The starting design was a 119-residue nanobody that had no reliably predicted position on its target, the fructose-specific IIB component of a PTS system from Bacillota. Nobody measured binding here: all structures and outcomes were computed.

Target: MKILAVTSCPAGVAHTFMAAEAIEKAAKNAGVAIKVETQGALGIENRIGPDDIKGAAAVVLTNDIPIRERERFNSLKIFNVSSTAMIKSAPKIIEAIEEKI

Starting nanobody: EVQLLESGGGLVQPGGSLRLSCAASGRTSSIDKMAWFRQAPGKERELVSEIDRRGDTGYADSVKGRFTISRDNSKNTLYLQMNSLKPEDTAVYYCNAQVRYKVFTLDYWGQGTLVTVSS

Predicted starting complex, target first:
């Protein structure tokens, strides 16, 4: 199973990267393939492309602020979560996604 | 699951009005927020208006004062009253529902209804 994630906080670079790190680690520990894009003041890093979307089962988006280019994900099941919840509960997020799909 | 069905789109002259409806069915008690989005040809889907469970509303700047969102909770139906329509409002309008599931909010979408504003 492969999932995607996008983390975004224009004023809080630390939270953006903490959320990305937390979800990557949780996915690795669960044997789930993941690609995480970050969106910050310097732009989009590790951008998710069409080939990534075609192979993905779901996407997890932080919802503290609207993410850019959200329409890329209209064909996927979208899980919205706060960056704080992603940081604090990443293993449970991965588990819940696995149960839902 | 939640199913959404939009209606009320059509062709209207500039300055005219339309009222869109979105009927929600299925597990509707879990709906936390509903919204209207629109997508013009060649452009990204954008938020037009939203309304939460408490009735608090939000509007895109481009539609403030012209569009009014409302919700009939007893019928699980979302409405968008569109007045003073302009050609730039031409788009497919999508109904969106956000449903709570554990720490997540899940998005559900309708198939869309076309609004064309043209002479």

Numbering runs sequentially along each chain, without an antibody scheme.

The first candidate was S30G+V103I+L106V, and it was predicted to bind better than the start. A defined pose emerged, with CDR3 residue V106 against target K77 and F79, and I103 grazing the target around S89, K92 and I93. G30, in CDR1, made no lasting contact. A compact hydrophobic valine plausibly suited the phenyl ring and lysine stem, though its effect was not isolated. All three mutations were kept.

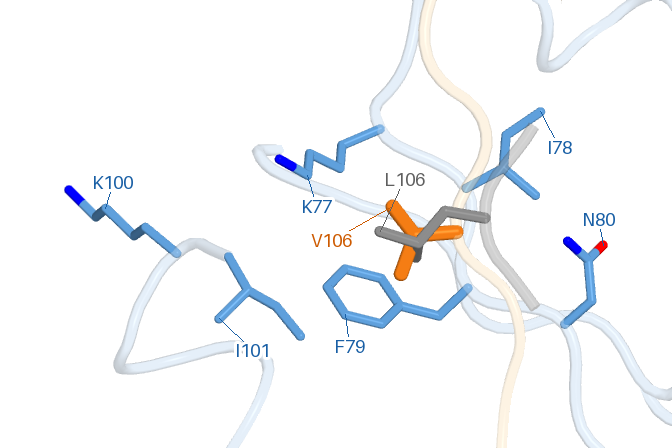
L106V, with the old side chain gray, the new one orange and target residues, including K77 and F79, blue. Here and below, any dashes link polar atoms that lie close in one sampled model; some don't hold up in repeat predictions, and the text doesn't count them.

With T105D+D107Y+Y108H, predicted binding deteriorated. Binder T105 and D107 had formed backbone hydrogen bonds with target strand residues N80 and I78, respectively, and D107 had a salt bridge to target R70. Binder Y108 had only brushed target K77. The candidate could not be placed reliably, perhaps because both strand-pairing residues were disturbed, and it was dropped.

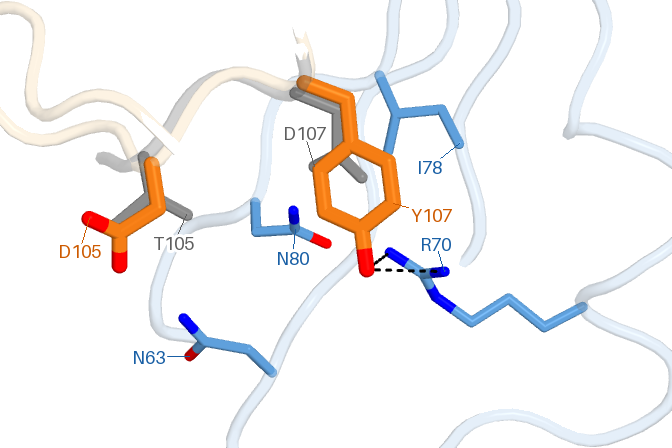
D107Y and T105D near target R70, I78 and N80.

F104Y, on its own, was a large predicted improvement. The binder's ring still lay against target F79, V81 and A96, and now also reached K100, although binder T105 lost one hydrogen bond to target N80. Tyrosine probably suited this spot by covering the hydrophobic patch while offering a polar tip to the lysine at its edge. It was carried forward.

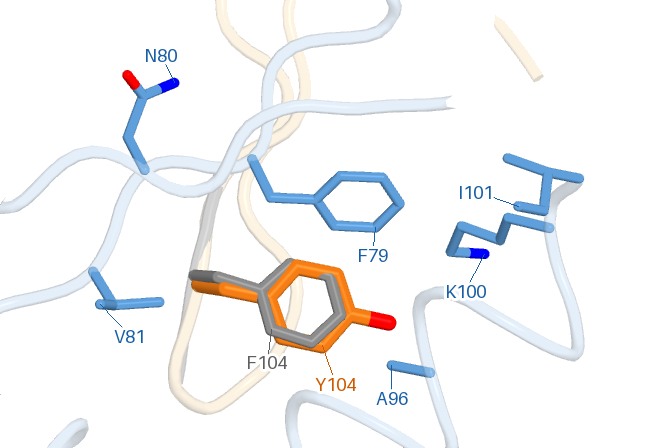
F104Y among target F79, V81, A96 and K100.

Between Y101R+V106A+D107E and the best design so far, the better predicted binder was the existing design. Binder E107 preserved the aspartate's contacts, but R101 lost target K100, and the smaller A106 retained only F79. Binder Y104 also stopped packing on K100, and T105 lost a hydrogen bond to target N80. New contacts with target N74 and K92 appeared, while binder R27 came near the like-charged K100. Poorer packing around that lysine was a likely cost.

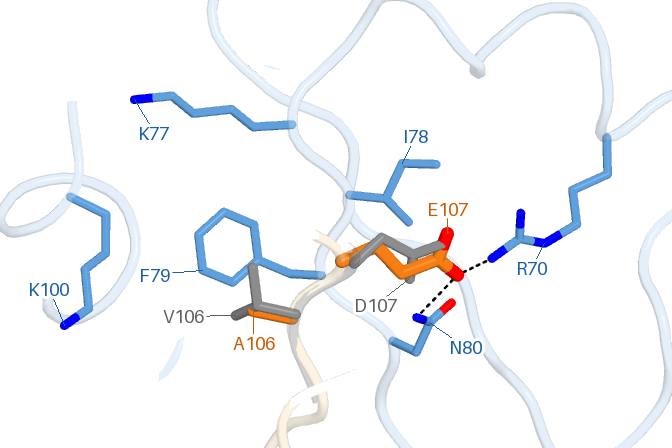
D107E and V106A with target R70, K77, F79 and K100.

For Q98E+Y101K+Y104S, modelled binding fell sharply, and no dependable pose remained. Serine removed the binder's ring from target F79, V81 and A96, while lysine put a positive charge where Y101 had rested on target K100. Either could have hurt. Binder Q98 had only skimmed target R70 and N80.

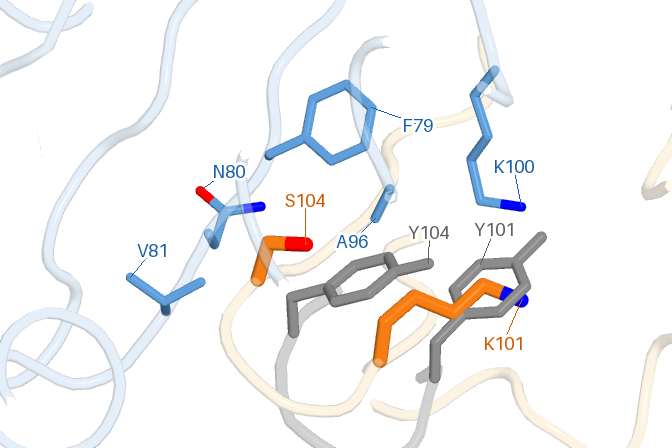
Y104S and Y101K, laid onto the earlier pose, beside target F79, V81, A96 and K100.

Q98L+Y101H+Y108F was a major predicted setback, leaving the pose uncertain. Binder Q98 and Y108 had hardly touched the target, whereas Y101 had packed against target K100. Histidine may have covered the lysine's aliphatic stem less well, but the three effects could not be separated.

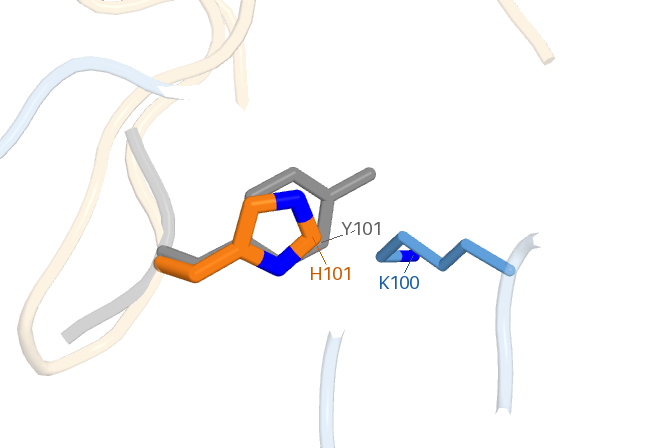
Y101H beside target K100.

Against Y101L+Y104R+D107E, the best design so far was expected to bind far better. The candidate had no convincing placement. Binder E107 had previously maintained the salt bridge to target R70, so the two lost tyrosines were likelier causes, especially with arginine bringing charge to a hydrophobic patch next to target K100.

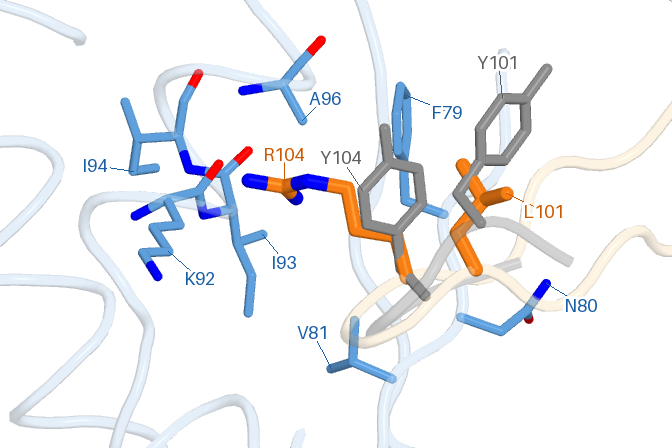
Y104R and Y101L, laid onto the earlier pose, near target F79, V81, I93 and A96.

With Q98W+T105M+Y108E, computed binding deteriorated greatly and the pose became unreliable. Binder T105 had hydrogen-bonded to target N80 through both backbone and side chain. Methionine was longer and lacked the hydroxyl, and together with a bulky W98 it may have crowded N80. Binder Y108 had little contact to lose.

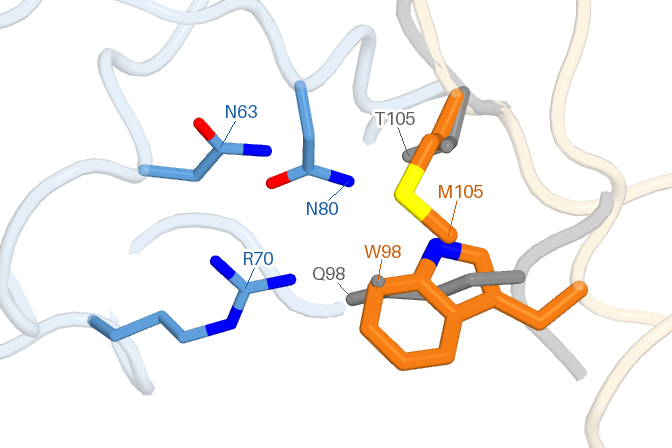
T105M and Q98W near target N63, R70 and N80.

K102P+T105S+D107F came out as a predicted improvement. Binder F107 gave up the salt bridge to target R70 and packed on I78 and N80. Both 105 and 107 lost side-chain hydrogen bonds to N80 but kept their backbone pairing. Elsewhere, binder Y104 gained a hydrogen bond to target K100, framework F37 met target N74, and framework W109 bonded to the backbone of target L76.

Nonpolar packing thus seemed able to replace those polar contacts. Binder P102 had no persistent contact, though it may have stiffened the loop. All three were kept, with no way to credit just one.

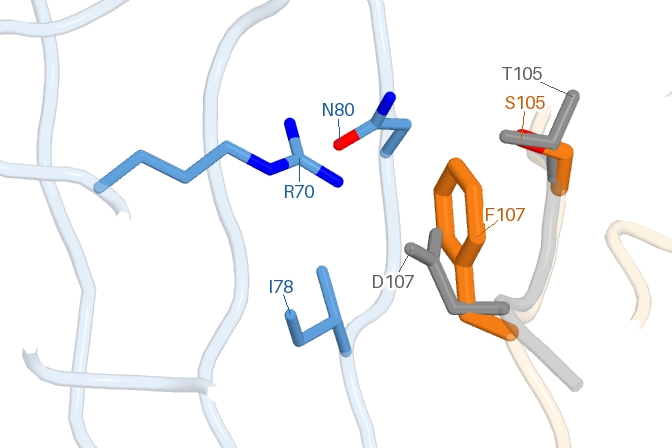
D107F and T105S with target R70, I78 and N80.

Comparing S105G+V106R+F107Y with the best design so far, the prediction strongly preferred the existing design. The candidate, which lacked a trustworthy pose, altered the whole stretch paired with the target strand. Glycine may have loosened that backbone, arginine risked repulsion from target K77 and K100, and tyrosine added a hydroxyl to the ring that had covered target I78.

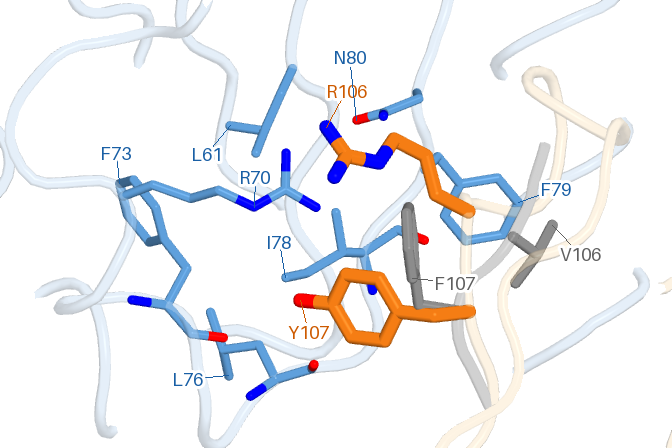
F107Y and V106R, laid onto the earlier pose, near target R70, I78, F79 and N80.

For Y101W+S105R+F107Y, expected binding dropped steeply, with no clear pose. Each mutation enlarged a binder residue already in contact, at target K100, N80 and I78, respectively. Crowding was a reasonable explanation, but could not be pinned on one position.

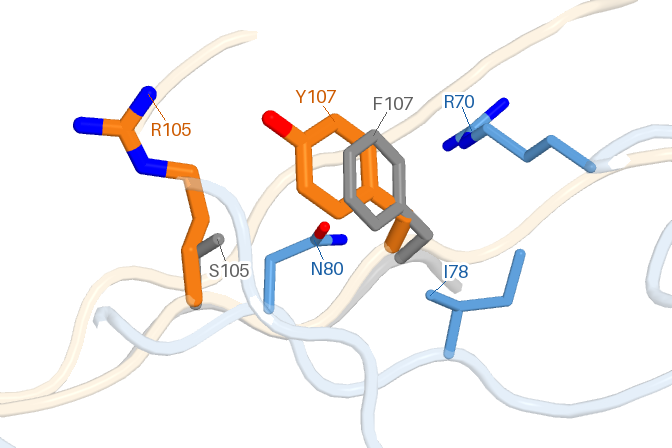
F107Y and S105R beside target R70, I78 and N80.

Y101W+I103F+S105H amounted to a large predicted loss. Binder Y101 had leaned on target K100, I103 on target K92, and S105 had paired with target N80. With bulkier ring side chains at all three positions, the nanobody could no longer be placed confidently, suggesting limited room along this part of CDR3.

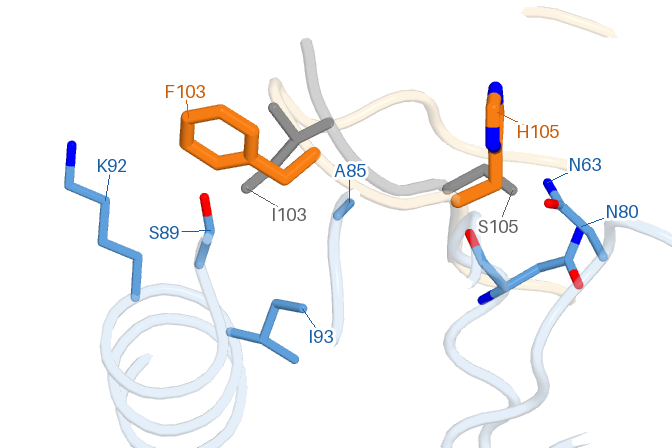
S105H and I103F near target N80, S89, K92 and I93.

Of I103V+S105N+F107V and the best design so far, the latter was by far the better predicted binder. The backbone pairing survived, and binder N105 even added a hydrogen bond and packing with target N80. However, V103 only grazed target K92, and V107 held I78 without reaching N80. The extra polar contact apparently could not offset shrinking two hydrophobic side chains.

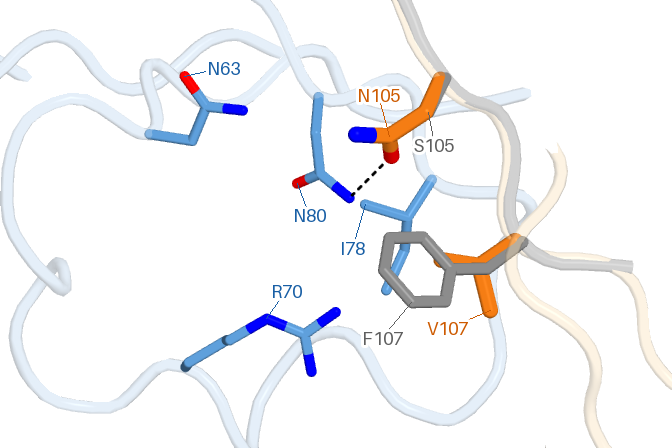
F107V and S105N with target R70, I78 and N80.

With Y104H alone, predicted binding weakened drastically and the pose was no longer secure. Binder Y104 had covered target F79, V81 and A96 while hydrogen-bonding to K100. Since phenylalanine had supported a pose without that bond, histidine was probably too small and polar for the patch.

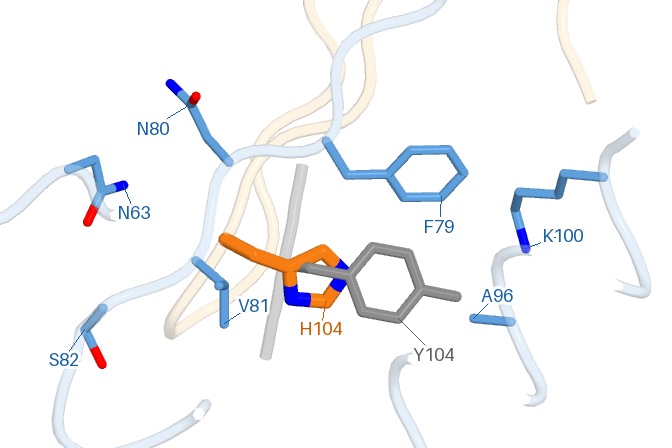
Y104H, laid onto the earlier pose, among target F79, V81, A96 and K100.

Y104K+S105T+F107W was a severe computed setback, with no reliable placement. Threonine had been accommodated at binder position 105 earlier. The likelier problems were lysine replacing the ring beside target F79 and K100, and possibly tryptophan's bulk over target I78.

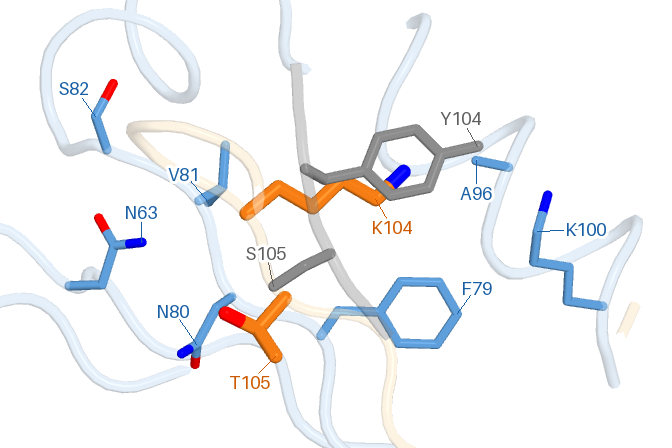
Y104K and S105T, laid onto the earlier pose, near target F79, N80, V81 and K100.

Between D32E+R54D+Q98E and the best design so far, the candidate was the better predicted binder, and it was kept. Direct contacts did not explain this: binder positions 32 in CDR1 and 54 in CDR2 had no steady contact before or after, and 98 in CDR3 still only brushed target N80. The added negative charge may have complemented the lysine-rich site from a distance.

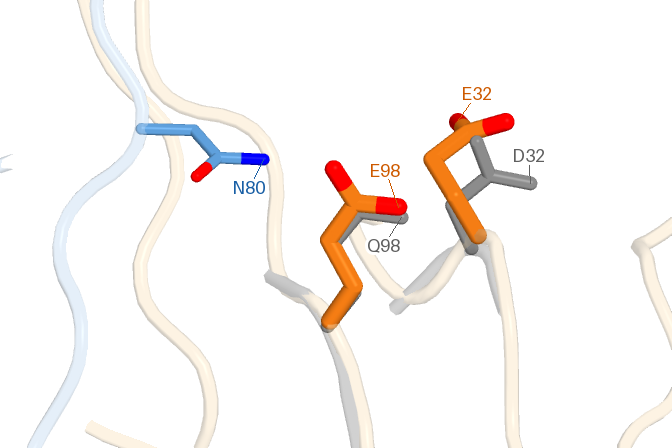
Q98E and D32E, with target N80.

The best design overall therefore carried S30G+D32E+R54D+Q98E+K102P+V103I+F104Y+T105S+L106V+D107F. It had a confidently modelled interface and was predicted to bind far better than the start.

Final nanobody: EVQLLESGGGLVQPGGSLRLSCAASGRTSGIEKMAWFRQAPGKERELVSEIDRDGDTGYADSVKGRFTISRDNSKNTLYLQMNSLKPEDTAVYYCNAEVRYPIYSVFYWGQGTLVTVSS

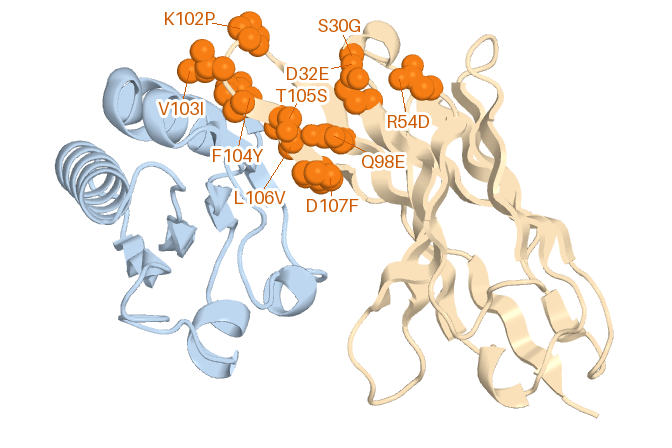
The whole final complex, with the target pale blue, the binder pale orange and side chains that differ from the start as orange spheres.

For this target, the predictions favored a CDR3 lying along the I78 to V81 strand, with binder positions 105 and 107 pairing backbone to backbone with target N80 and I78. The clearest side-chain preference was tyrosine at 104, covering target F79, V81 and A96 and bonding to K100. Single mutations placed it well above both phenylalanine and histidine.

The other preferences came from combined mutations and were less certain: a small serine or threonine at 105, valine at 106 against target K77, F79 and K100, phenylalanine at 107, isoleucine at 103 and tyrosine at 101. Binder Y108 rested on target K77, while framework F37, R45 and W109 gathered around target N74. Extra negative charge outside the main contacts also appeared helpful.

The predictions argued against losing the large ring at 104, putting positive charges at 101, 104 or 106 near the target's lysines, adding bulky residues at 105, or trimming the hydrophobic side chains at 103, 106 and 107.